Interviewer: What is the target, and where does the binder sit?

Designer: It is a protein from Atribacterota annotated as NAD(P)H-quinone oxidoreductase subunit I, chloroplastic, possibly just one domain of it. A 67-residue helical minibinder lies against a largely hydrophobic site formed by helices and loops. All structures and binding effects here are computed estimates that experiments would have to confirm.

Interviewer: The target sequence is: MFESILIDLAKKLLREKTVDLIIGYGSTHYPFRTEPIVINQEEQADALVWNPFCGNNLARYLKYYKNTQHKIALMVKGCDSRAVQVLLKEDQIKRDRLYLIGLSCPGLVNREKLQKQFPQASPEDFEWKETGWFYRGEQIDPELFLEKTCLRCRYPNPPEYDQLIGKLQTTSPYQTYQKDYLDPIDNLSSEERWDRWSKEMRKCIRCYACRNSCPLCYCQECFADSTQPQWVSPAPTPSDNFLFHLVRTMHMAGRCVECGACERACPVSIPIAQLPLKVEAIIREQFQFEAGTDQESAAPLLTYRENDPGDFVK

The starting binder is: DDDEEKAMRLMAEFFLEILAGKATKKRVLRYIEEMDDMYEDVDDEELKELLRLFRRLAYAIYRWLNN

Modelled complex:
Amino acid sequence: MFESILIDLAKKLLREKTVDLIIGYGSTHYPFRTEPIVINQEEQADALVWNPFCGNNLARYLKYYKNTQHKIALMVKGCDSRAVQVLLKEDQIKRDRLYLIGLSCPGLVNREKLQKQFPQASPEDFEWKETGWFYRGEQIDPELFLEKTCLRCRYPNPPEYDQLIGKLQTTSPYQTYQKDYLDPIDNLSSEERWDRWSKEMRKCIRCYACRNSCPLCYCQECFADSTQPQWVSPAPTPSDNFLFHLVRTMHMAGRCVECGACERACPVSIPIAQLPLKVEAIIREQFQFEAGTDQESAAPLLTYRENDPGDFVK
Amino acid sequence: DDDEEKAMRLMAEFFLEILAGKATKKRVLRYIEEMDDMYEDVDDEELKELLRLFRRLAYAIYRWLNN
């Protein structure tokens, strides 16, 4: 099992003082949920898990160590590794502070879809293999239970790692499953798009779960939190909600690693990842650029530049 | 307040149209003109800054569109 190999590596890294701490996933009381954990002692490594419920983009937690000298091991699935590469280019942490434990990702399970399709399932009923997904020994359609953003994933393998656990996938298995995820933007008239998104913005409670889950929303003072000047009011009015999401989406242009963590975090199920994912699709098509894939060219649109984000926070 | 709502809608409609892949050079120029007009109408300095930022995005998109 890959978990035993992962645990053995984690123990070695801590015992040998190769790293000061490891950021990974641990179990919770709910069998289909994991949480990020930080361990700093060899004996704690037995808590680490790797499964399709490991939904956090763990690169998000690196911002808490920017101003320390810690050497950090980080579990990275494909989108986590892409996010680390963006953080390195943006000078938010140095590469020599990191030990990247790479994991090929089969996609993340949407718990609501899983419970609807398999209400009596236990985690041990599911198995993912190179040939596909299985429920109690029978092959099943991943569209029934995987996150829509993972059904469009082009980088199941981490582009950068120091040690790989398991095997790399030879193809991107899912791109043909979720062709219509972005279609609600593409196929509507201007008035229909406005009406659709205004309706979504009325659902928003401005909890900021989407921002707080994003590995690349690391500014010490976000434009949304500023009181002088106040860019958006704290009230969750539809107009101010829309402004928040548009500005965040524009800030993410050319930086988003398409992980979908923002949408997964939304308690009212706004399909909020559609905005940055569509921006990245345009950038990919027009400029042959994908964030966090070791391409050396500067992002072609209003992407992060040295000193740029301060325009919204003064 | 009505001007603030109109400015927000203009920026949102622009952004969503770009995301839909429907924009042409002519269409984007029209958005730039509307943003410039709205800039003169809005009193809120933060909203003026947002209009300037969206105008910058619109101009960048204008330069790389073929049609």

Each round mutates the best design so far. True or false: L16K+L19T strengthens binding.

Designer: False; predicted binding gets much weaker, so the starting design stays. In the binder's first helix, Leu16 rests against target Arg193 and Trp197, and Leu19 against target Leu275, Lys278 and Val279. The variant cannot be placed reliably. Losing hydrophobic contact is a likely cause, though the two mutations aren't separated.

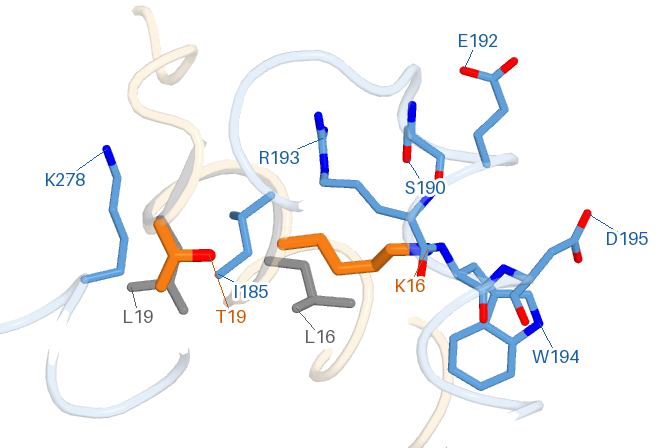
L16K+L19T is overlaid on the earlier pose near target Arg193 and Lys278, with old side chains gray, new ones orange and target residues blue. Each close-up shows one of several predicted models, with close polar atoms joined by dashes; the description keeps to bonds found in a majority of the models.

Interviewer: Is binding lost with E46G?

Designer: No, a large gain is predicted, and the mutation is kept. Glu46, in the binder's third helix, lies against target loop residues Pro229 and Trp231, which glycine only grazes. Binder Leu53 and Phe54 now reach target Val247, and binder Met11 replaces Leu50 against target Leu243. Removing the side chain may let the helix settle better.

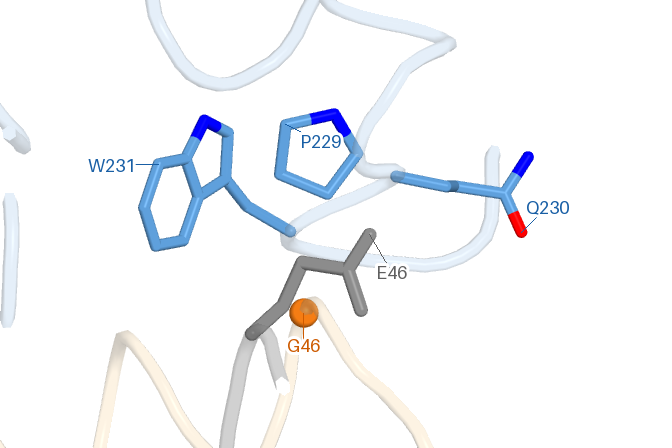
E46G is shown beside target Pro229, Gln230 and Trp231.

Interviewer: Does the L57F variant lose affinity?

Designer: No, it gains predicted affinity and becomes the best design so far. Both side chains meet target Met250 from the third helix. The larger aromatic ring may fill the space better, but the contacts alone don't explain the gain.

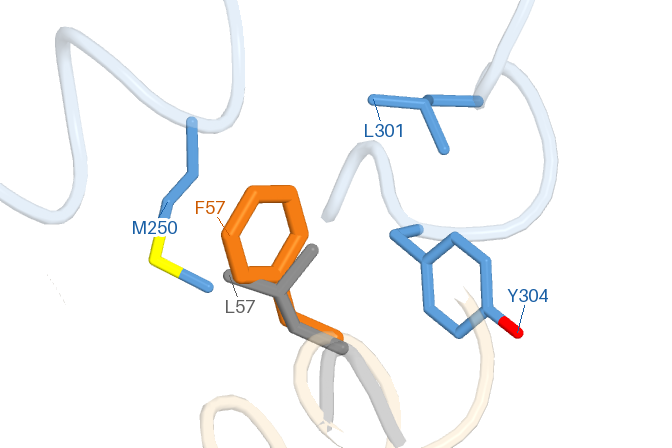
L57F is shown with target Met250, Leu301 and Tyr304.

Interviewer: What does L53A do to binding?

Designer: It sharply weakens modelled binding and is dropped. Leu53 on the third helix spans target Trp231, Val247 and Met250, whereas alanine reaches only Trp231, probably leaving a gap.

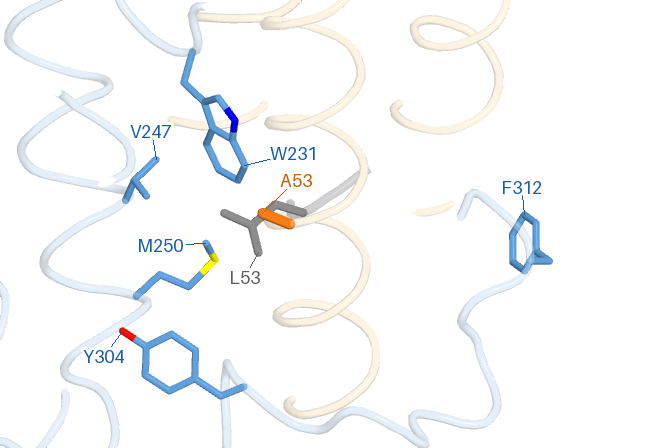
L53A is shown among target Trp231, Val247 and Met250.

Interviewer: True or false: E5D+A12V strengthens binding.

Designer: False; predicted binding is essentially unchanged, and neither is kept. In the first helix, the shorter Asp5 loses glutamate's hydrogen bond to target Ser239. Val12 retains target Trp194 and Phe242 and adds Leu246. The effects may cancel, or both may be small.

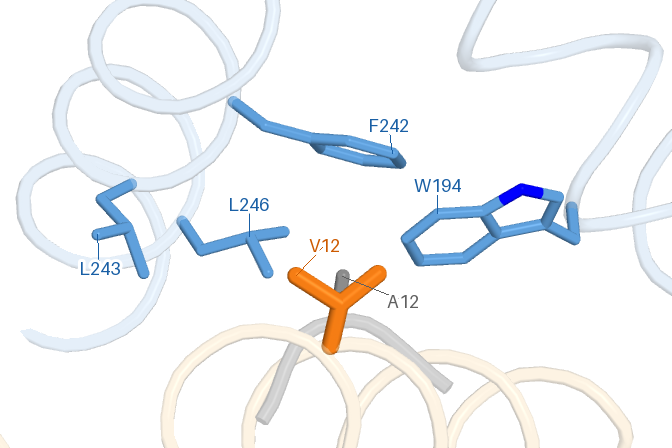
A12V is shown with target Trp194, Phe242 and Leu246.

Interviewer: Is binding lost with F57S?

Designer: Yes, computed binding declines, so Phe57 stays. Small, polar serine only brushes target Met250 and Leu302, and binder Leu53 loses target Trp231. This suggests the position needs nonpolar bulk.

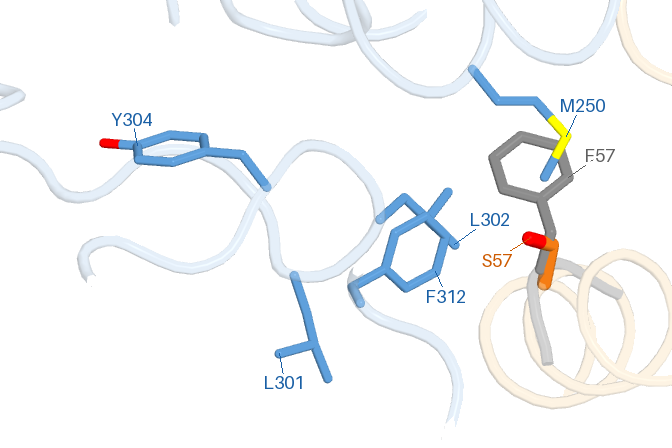
F57S is shown near target Met250, Leu301 and Leu302.

Interviewer: Does the L53E+Y59K variant lose affinity?

Designer: No, predicted affinity rises, and both third-helix mutations carry forward. Glu53 gives up target Val247 and Met250 but keeps Trp231 and hydrogen-bonds to target His251 and Tyr304. Unlike alanine, it has the length and chemistry to reach polar partners. Binder Tyr59 hardly meets target Tyr304, while Lys59 forms a salt bridge with target Asp308. Either mutation, or both, could account for the gain.

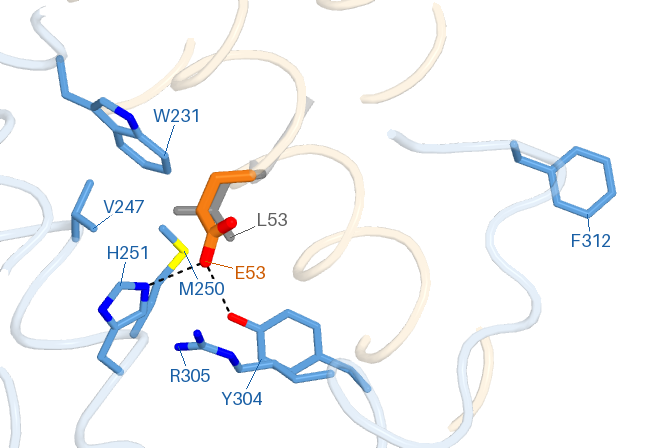
L53E is shown with target Trp231, His251 and Tyr304.

Interviewer: What does E17D do to binding?

Designer: Nothing notable; predicted binding holds steady, and Glu17 stays. Aspartate turns a marginal first-helix contact with target Arg193 into a salt bridge, and hydrogen bonds appear elsewhere. The contacts don't explain the flat result, although exposed salt bridges often add little because water competes for the charges.

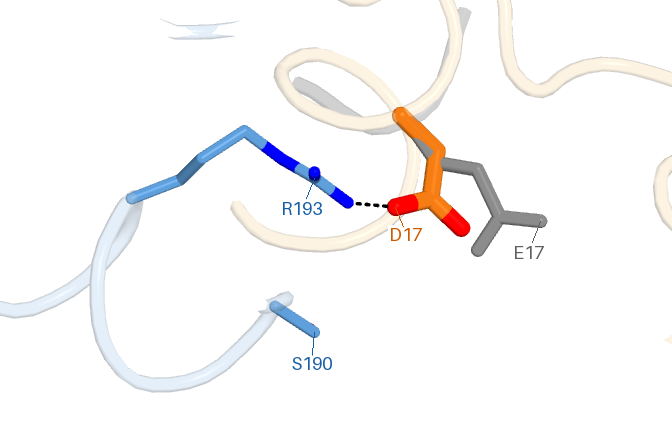
E17D is shown beside target Ser190 and Arg193.

Interviewer: True or false: L50I+R52E strengthens binding.

Designer: False; modelled binding is about the same, so the pair is dropped. On the third helix, Ile50 keeps target Trp231 and adds Leu243 and Val247, while binder Met11 and Phe54 lose those two partners. Binder Arg52 has no stable target contact, and its glutamate replacement sits near the similarly charged target Asp308. Repulsion might offset better packing, or the packing may simply be redistributed.

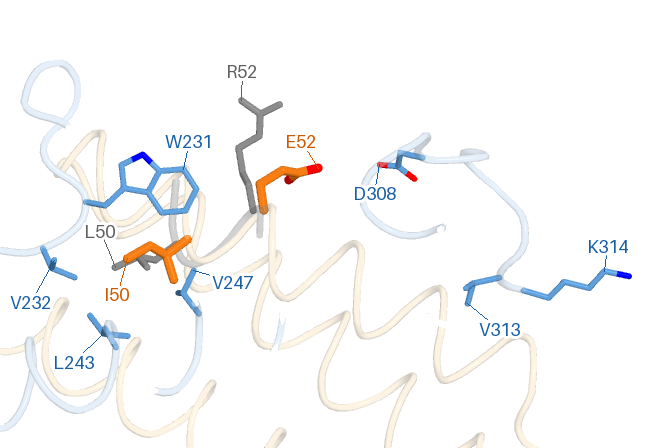
L50I+R52E is shown with target Trp231, Leu243, Val247 and Asp308.

Interviewer: Is binding lost with W64Q?

Designer: No, it's predicted to be preserved, though the mutation isn't kept. Trp64, late in the third helix, touches target Ile282, Phe287 and Leu301, and glutamine retains only Phe287. A new salt bridge from binder Arg63 to target Asp308 may compensate, or the ring may contribute little.

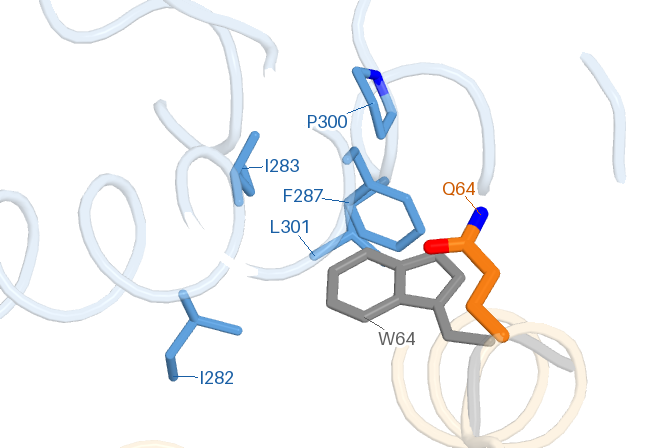
W64Q is shown near target Ile282, Phe287 and Leu301.

Interviewer: Does the F57L variant lose affinity?

Designer: Yes, computed affinity falls, and Phe57 remains. In the best design so far, its ring touches target Met250, Leu301 and Tyr304, while leucine reaches only Met250. Binder Met8 and Glu49 also lose contacts. Hydrophobicity apparently does less here without the ring's reach.

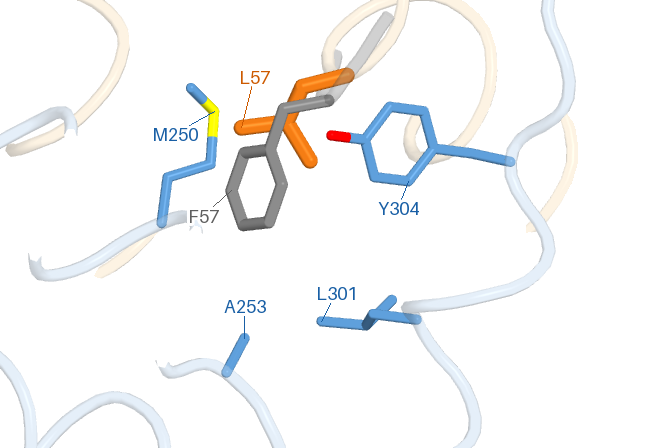
F57L is shown with target Met250, Ala253, Leu301 and Tyr304.

Interviewer: What does E17G+A20R do to binding?

Designer: It greatly weakens predicted binding and is discarded. In the first helix, Ala20 nestles against target Arg193, so arginine there brings positive charges together. Position 17 stays in faint contact with that same target residue, but glycine removes a negative charge and may loosen the helix. Either mutation could be responsible.

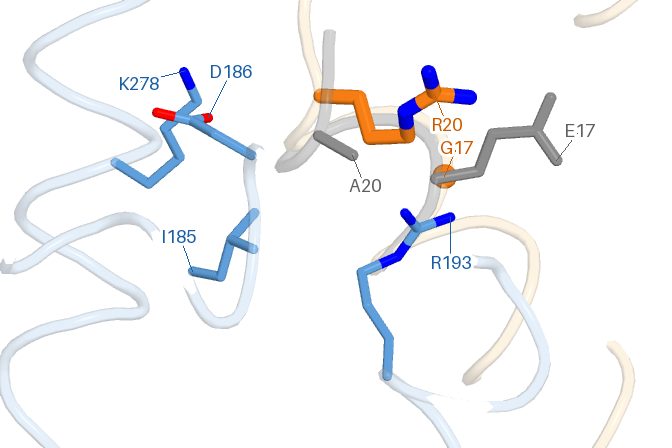
E17G+A20R is shown near target Ile185, Asp186 and Arg193.

Interviewer: True or false: E45D strengthens binding.

Designer: False; expected binding hardly moves, and Glu45 stays. Either acid only skims target Pro229 from the third helix, so length probably matters little. Binder Tyr62 gains target Phe312 and Val313 without evident benefit.

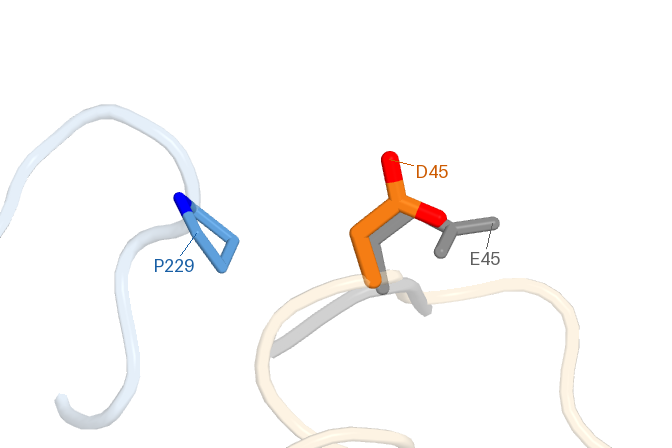
E45D is shown beside target Pro229.

Interviewer: Is binding lost with R55K+F57K?

Designer: Yes, predicted binding declines steeply, and neither is kept. On the third helix, Arg55 lies along target Phe312 and Val313, while Lys55 finds no lasting partner. Lys57 keeps target Met250 but loses Leu301 and Tyr304. A charge in that nonpolar spot is plausibly costly, but the blame can't be divided.

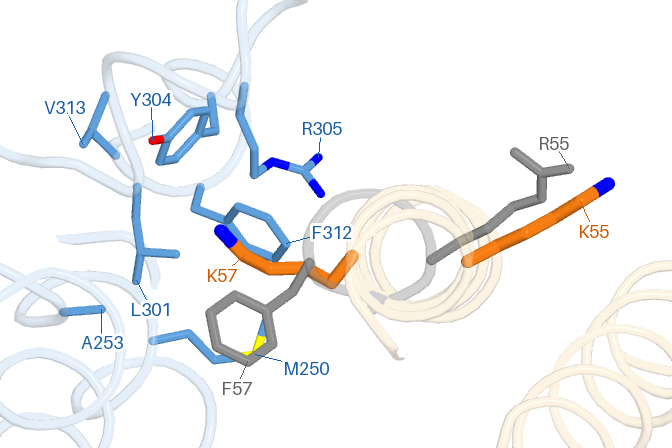
R55K+F57K is shown with target Met250, Leu301, Tyr304, Phe312 and Val313.

Interviewer: Does the I18F+L50I variant lose affinity?

Designer: No, it gains modelled affinity, and both are kept. In the first helix, Phe18 settles against target Ile282, which isoleucine scarcely reaches. Ile50 again adds target Leu243 and Val247 as binder Met11 and Phe54 lose them. The neutral L50I+R52E result hints that Phe18 matters, but neither mutation appears alone.

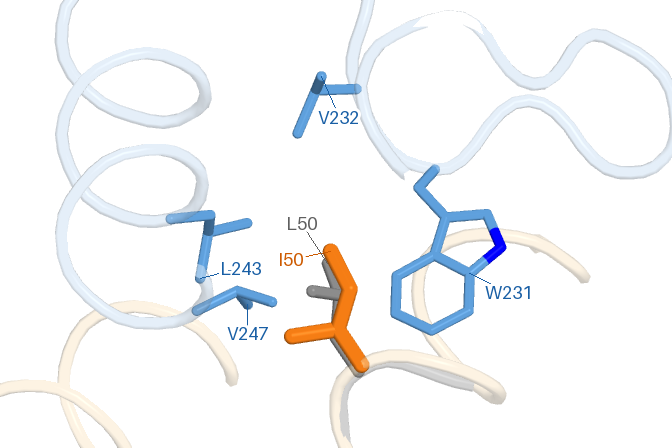
L50I is shown among target Trp231, Val232, Leu243 and Val247.

Interviewer: Which design is best overall?

Designer: The one carrying I18F+E46G+L50I+L53E+L57F+Y59K. It is predicted to bind far better than the start, with a confidently modelled interface. Its sequence is: DDDEEKAMRLMAEFFLEFLAGKATKKRVLRYIEEMDDMYEDVDDEGLKEILREFRRFAKAIYRWLNN

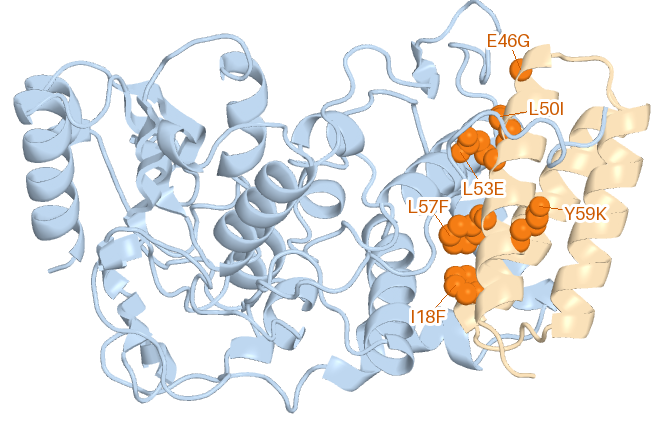
The final complex shows the target in pale blue and the binder in pale orange, with side chains that differ from the start as orange spheres.

Interviewer: What does this target want from a binder?

Designer: The predictions favor a hydrophobic face built from the binder's first and third helices. In the first, Met8, Ala12, Phe15, Leu16 and Leu19 cover target Trp194, Trp197, Phe242, Leu246 and Val279. In the third, the clearest preferences are glycine at 46, beside the target's Trp231 loop, and phenylalanine at 57, against target Met250 and Leu301. Binder position 53 appears to need reach, from leucine or from a glutamate that hydrogen-bonds to target His251.

Binder Glu53 with Lys59, and Phe18 with Ile50, are supported only as pairs. Lys59 faces an acidic target loop, pairing with Asp311 there in the final model.

The predictions argue against shrinking binder residues 53 or 57, making 16 and 19 polar together, placing lysines at both 55 and 57, or combining Gly17 with Arg20 beside target Arg193. They also caution that an added contact alone need not improve binding.